How does a small protein grip an exposed sheet where greasy side chains lie among polar and charged ones? On this target, a DUF6916 domain-containing protein from Conexibacter, F85, V87, I89 and F102 share the site with Q69, R41 and E99. A binder must cover the nonpolar surface while compensating the polar groups for any water they lose.

Target sequence: MTDLQTLTVERFAATIGEPYAIEQPEGAPPIELVLAETEARGPAPADGDEPRQPFALVFSGPAEPQLAQQIVPLRHAALGRLEIFIVPIAVDADGARYEAVFA

Starting minibinder, 75 residues: MEWREISAAESNRLLDIAIEEGQKPREPDFPLPDDVLSYKLVELPMPGGRVLLVLPIADRRGEIRNYVAPRERAN

Predicted structure:
């Protein structure tokens, strides 16, 4: 089982360009985010026993609906269900971008 | 810095302003609590050459808290 607290930036980077569907109530139209960017933050761990390296994810989504900061339930074909805290960082007529920064 | 907790509604207004004015990227140069899973750090300009740091935090149990602090602008 995949655990969000232990996933690494490398695991997410393999999914760039792939959809992450927001879990919706029955009958609601799907909302898909697409992972657009990943960025490792801070120093690389000295060995495999160090805490996970911090990282950021950038998701692209539709211009409507515009999402406020929240924890969203996402489903990805390989990673399964993840609850990710996203914060909007840009919005225009073509779409919205959200960042998730993991400490 | 002197952190103050604010409501989600106040935090959302500040984040919308940051989007409209072009967010300034920022990494924390200060420690975060040990229970933080994810966060966002932005800064907004304030009068007198100071900035307002805005820091939404999500902990490992899925609780969101929002903080602000004024800070002197770095050169």
């Amino acid at each position: 089982m995949t655990d969000l607290q232990t996933l690494t930036v490398e695991r997410f980077a393999a999914t760039i360009g792939e959809p992450y569907a927001i879990e919706q109530p029955e009958g609601a139209p799907p909302i898909e985010l697409v992972l657009a960017e990943t960025e490792a933050r801070g120093p690389a761990p000295a060995d495999g026993d160090e805490p996970r390296q911090p990282f950021a994810l950038v998701f692209s989504g539709p211009a409507e609906p515009q999402l406020a900061q929240q924890i969203v339930p996402l489903r990805h074909a390989a990673l399964g269900r993840l609850e990710i805290f996203i914060v909007p960082i840009a919005v225009d007529a073509d779409g919205a971008r959200y960042e998730a920064v993991f400490a | 810095m002197e952190w103050r907790e604010i409501s989600a509604a106040e935090s959302n207004r500040l984040l919308d302003i940051a989007i409209e004015e072009g967010q300034k990227p920022r990494e924390p140069d200060f420690p975060l609590p040990d229970d933080v899973l994810s966060y966002k750090l932005v800064e907004l300009p304030m009068p007198g050459g100071r900035v307002l740091l805005v820091l939404p935090i999500a902990d490992r149990r899925g609780e969101i808290r929002n903080y602000v602090a004024p800070r002197e602008r770095a050169n």

All structures and outcomes here are computed predictions, untested by experiment. Each candidate is made from the best design so far, called the reference, and compared with it. Edits always refer to the binder.

## Candidate 1

Problem: Say whether I19F, S38M and A58Y together raise binding.

Solution: They don't; predicted binding falls sharply. Helix residue F19 keeps the isoleucine's target partners. In the strands, M38 adds target I84 and V101, and Y58 adds I71, but binder S11 loses its hydrogen bond to target Q69. The combined bulk may unsettle the fit.

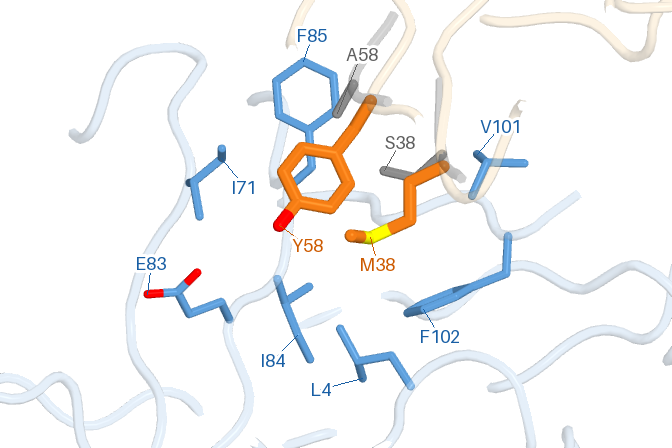
S38M and A58Y near target I71, I84, F85 and V101, with old side chains gray, new ones orange and target residues blue. Throughout, dashed lines are the polar contacts of just the one model drawn; only those that persist from model to model count as bonds in the text.

## Candidate 2

Problem: Does A58Y alone cost us anything in binding?

Solution: Yes, predicted binding drops. The tyrosine touches target I71 as well as F85, while binder I19 loses target A90 and binder S38 loses target F102. A large ring probably fits poorly over F85.

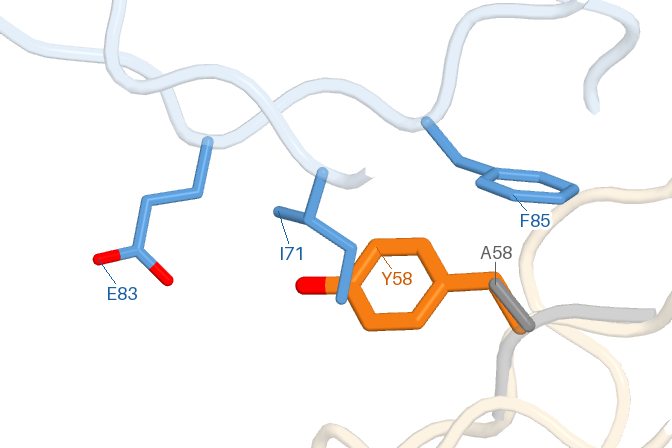
A58Y beside target I71, E83 and F85.

## Candidate 3

Problem: Would a variant with S11Y, N12S and L37Q be preferred over the reference?

Solution: No, the reference is predicted to bind far better. Its S11 and N12 hydrogen-bond to target Q69, and its L37 rests against target Q5 and F102. The candidate cannot be placed reliably on the target, so no new contacts explain the loss.

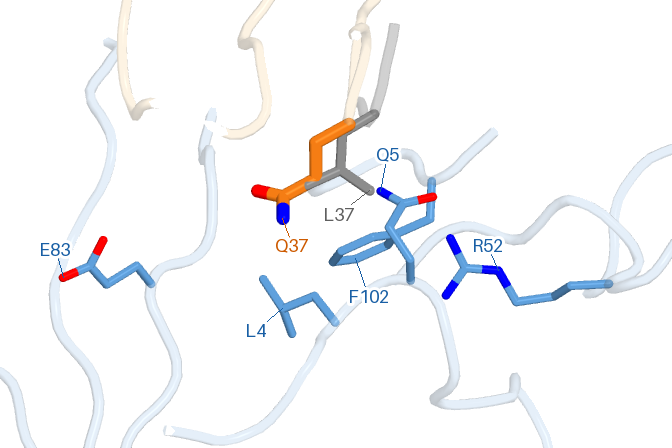
L37Q with target L4, Q5 and F102.

## Candidate 4

Problem: Say whether A8I with P56A raises binding.

Solution: It does in the prediction, and both edits enter the reference. In the helix, I8 lies against target Q69, which alanine only grazes. In the second strand, A56 keeps proline's contact with target F85. Better coverage of Q69 may help, although binder L15 loses contacts and neither edit is tested alone.

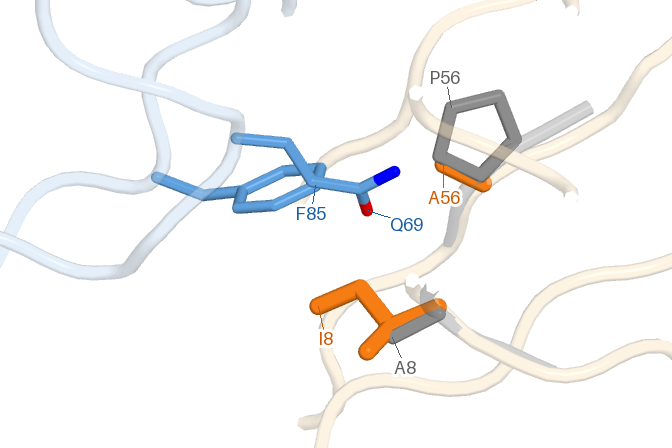
A8I and P56A with target Q69 and F85.

## Candidate 5

Problem: Do N12Q and K40W cost us anything in binding?

Solution: Yes, much of the predicted binding is lost. Q12 bonds to the backbone of target Q69 and touches A68. In the first strand, W40 keeps target V87 and reaches I89, replacing the salt bridge to E99 with a hydrogen bond. These contacts do not explain so large a loss.

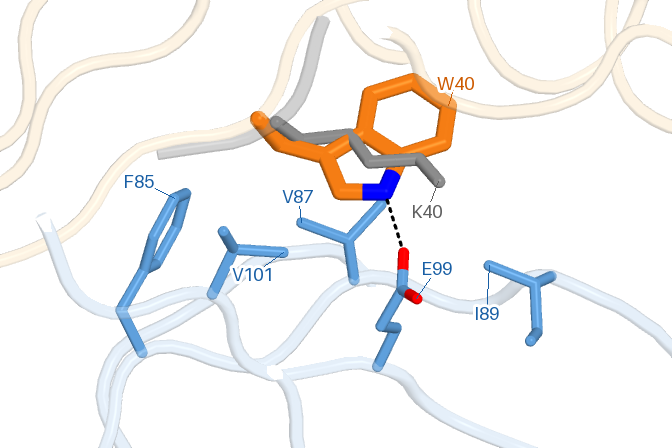
K40W near target V87, I89 and E99.

## Candidate 6

Problem: Would the K40H variant be preferred for engaging the target?

Solution: Yes, it is predicted to bind better and becomes the reference. Histidine stays against target V87 and trades the E99 salt bridge for a hydrogen bond, while binder P25 gains target I89. Tryptophan makes the same trade, so histidine's advantage may lie in its compact fit.

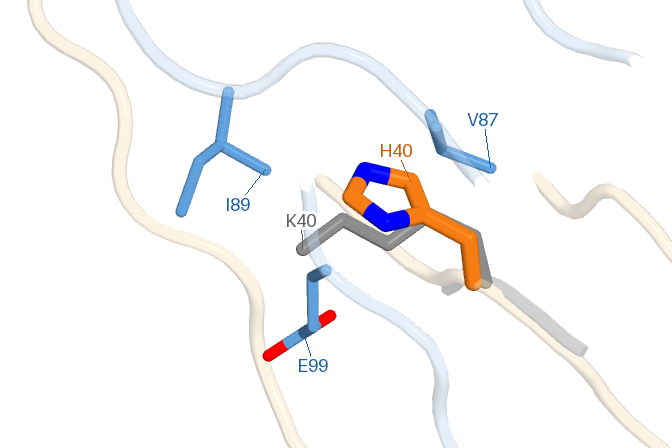
K40H beside target V87, I89 and E99.

## Candidate 7

Problem: Say whether I19K, P25K and R60V raise binding.

Solution: They don't; they lower predicted binding. K19 loses target A90. In the loops, V60 cannot keep arginine's hydrogen bond to target Q5, and K25 leaves target I89, forming a salt bridge with E99 but approaching the positive R41. Repulsion and lost contacts may outweigh the new bridge.

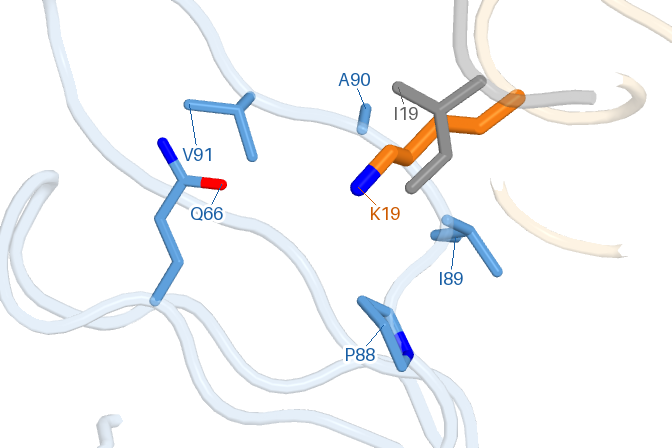
I19K near target P88, I89 and A90.

## Candidate 8

Problem: Does E27Q cost us anything in binding?

Solution: No cost; predicted binding holds, and the reference stays. This loop residue still leans on target R41 but loses the salt bridge, suggesting that the charge pair contributes little, as is common near solvent.

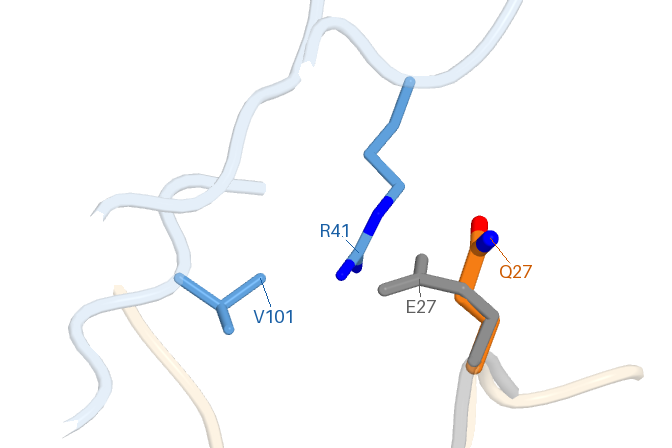
E27Q with target R41 and V101.

## Candidate 9

Problem: Would a variant with N12S, I19P and A56M be preferred?

Solution: No, the reference is predicted to bind far better. S12 lets go of target Q69, and P19 of P88, I89 and A90. M56 spreads beyond target F85 to Q69 and V87, while binder P25 loses its partners. Proline may distort the helix, and methionine may crowd the interface.

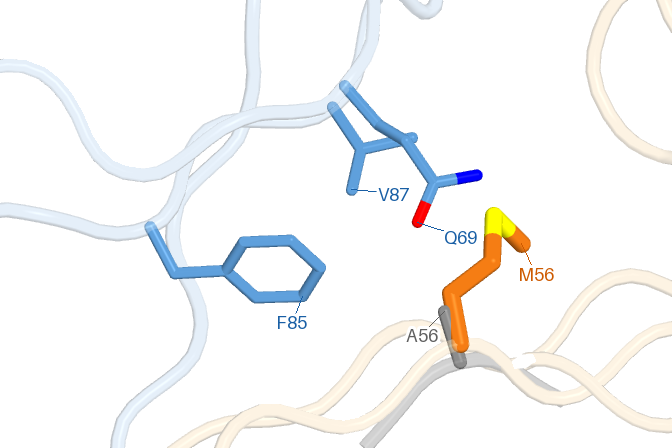
A56M among target Q69, F85 and V87.

## Candidate 10

Problem: Say whether E27D with S38F raises binding.

Solution: It doesn't; predicted binding is flat, and neither edit is kept. D27 preserves the salt bridge to target R41. F38 adds target L4, I84 and F102, but binder L37 loses F102, so the neighbors may simply be trading surface.

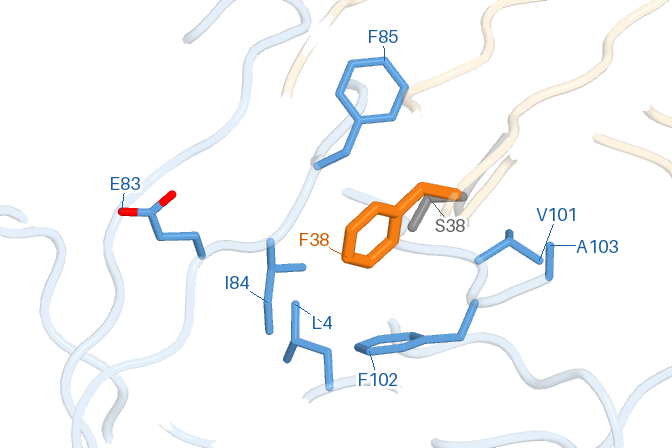
S38F among target L4, I84, F85 and F102.

## Candidate 11

Problem: Does I57V cost us anything in binding?

Solution: No cost is predicted, nor any gain, so I57 stays. This strand residue has no stable target partner, and valine only brushes target F85, which probably explains the indifference.

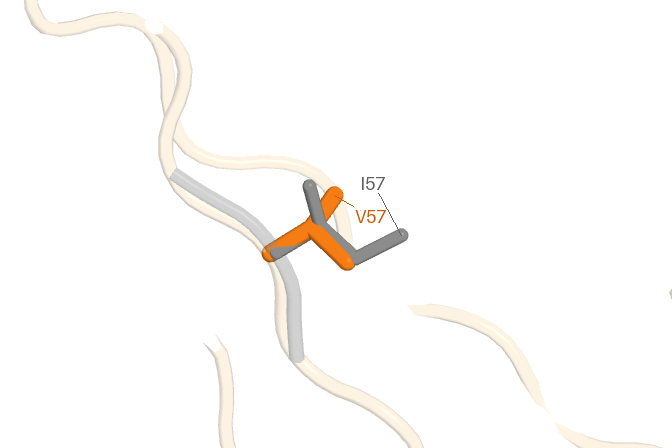
I57V, with no target residue close enough to draw.

## Candidate 12

Problem: Would the E27W variant be preferred over the reference?

Solution: No; neither is predicted to bind better, so E27 stays. Tryptophan gives up the salt bridge to target R41 and extends across target E39, P54, F55, A56 and V101, while binder L37 loses target F102. Wider contact need not mean a better design.

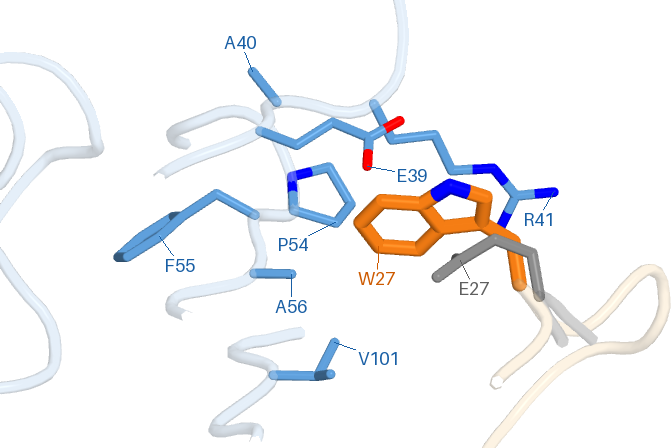
E27W near target E39, R41, P54, F55 and V101.

## Candidate 13

Problem: Say whether A9E, L37F and S38Q raise binding.

Solution: They do in the prediction, and all three enter the reference. F37 keeps leucine's contacts and adds target L4. Where serine only rests on target F85, Q38 also hydrogen-bonds to its backbone and reaches V101 and F102. Helix position 9 has no stable contact before or after, so the strand edits are the likelier cause, though none is isolated.

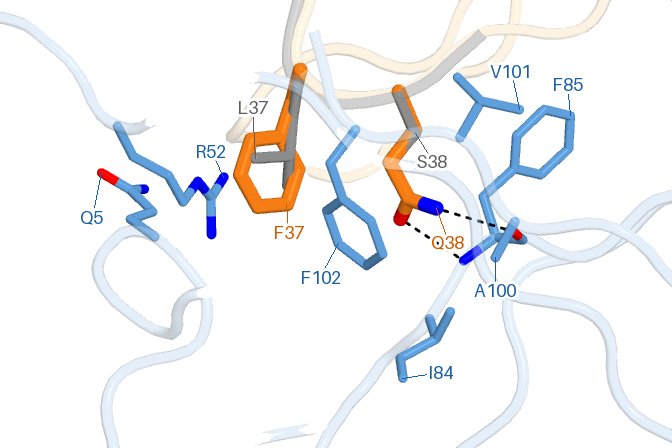
L37F and S38Q with target Q5, F85, V101 and F102.

## Candidate 14

Problem: Does V36A cost us anything in binding?

Solution: No cost; modelled binding holds, and the reference is unchanged. Either side chain in this loop only skims target A103, so there seems little to lose.

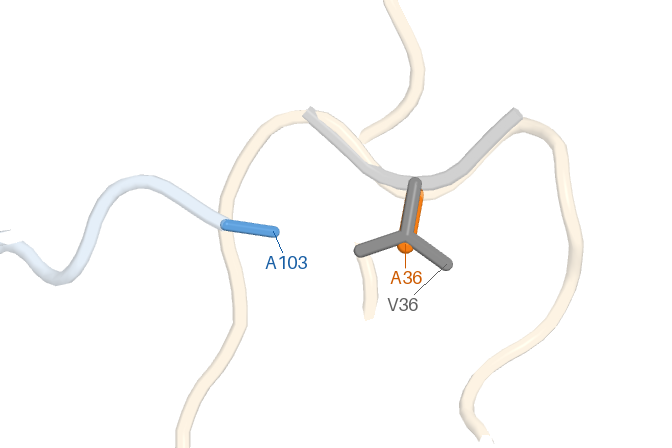
V36A beside target A103.

## Candidate 15

Problem: Would the E20A variant be preferred for engaging the target?

Solution: No; the two are expected to bind about equally, and E20 stays. Neither glutamate nor alanine at this helix position makes lasting contact with the target.

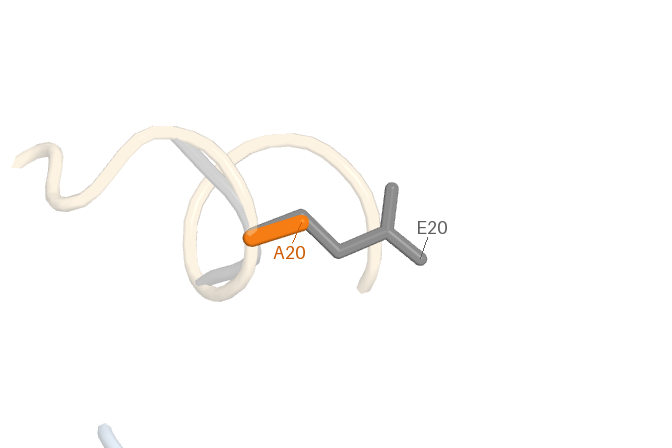
E20A, with no target residue near enough to show.

## Candidate 16

Problem: Say whether I8A with N12R raises binding.

Solution: It doesn't; predicted binding falls, and the reference stands. Both positions disengage from target Q69, removing the isoleucine's packing and the asparagine's hydrogen bond. Either loss, or both, could be responsible.

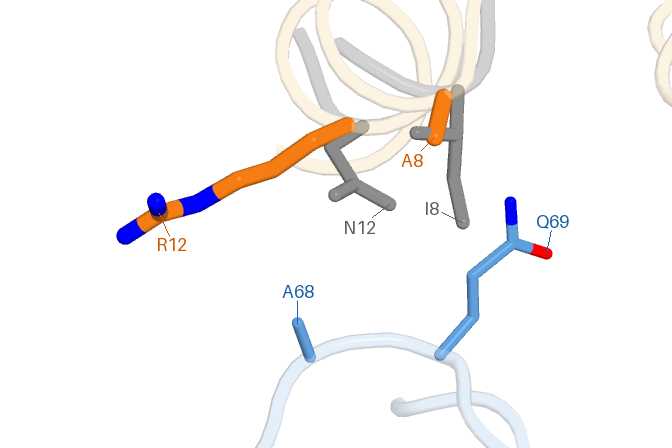
I8A and N12R near target A68 and Q69.

## What this target wants

The best design is candidate 13, carrying A8I, A9E, L37F, S38Q, K40H and P56A. It is predicted to bind far better than the start, with a confidently modelled interface.

Final sequence: MEWREISIEESNRLLDIAIEEGQKPREPDFPLPDDVFQYHLVELPMPGGRVLLVLAIADRRGEIRNYVAPRERAN

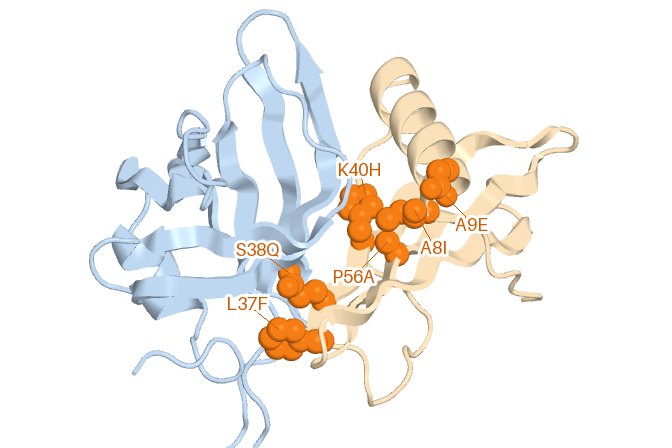
The whole final complex, with the target pale blue, the binder pale orange and side chains that differ from the start as orange spheres.

The predictions favor a binder strand whose positions 37 and 39 pair with the backbone of target A103 and V101. Its preferred side chains are an aromatic at 37, a glutamine at 38 that reaches the backbone of target F85, and a compact histidine at 40 beside target V87 and E99. Only the histidine's benefit is shown in isolation.

On the helix, they favor I8, S11 and N12 around target Q69, with nonpolar L15 and I19 along target V87 to A90. Over target F85, they favor small residues at binder 56 and 58. Binder positions 20, 27, 36 and 57 tolerate the edits tried without predicted gain.

The clearest thing to avoid is tyrosine at 58. Tryptophan at 40, methionine at 56 and replacements of N12 or I19 also look unfavorable, although each appears only alongside other edits.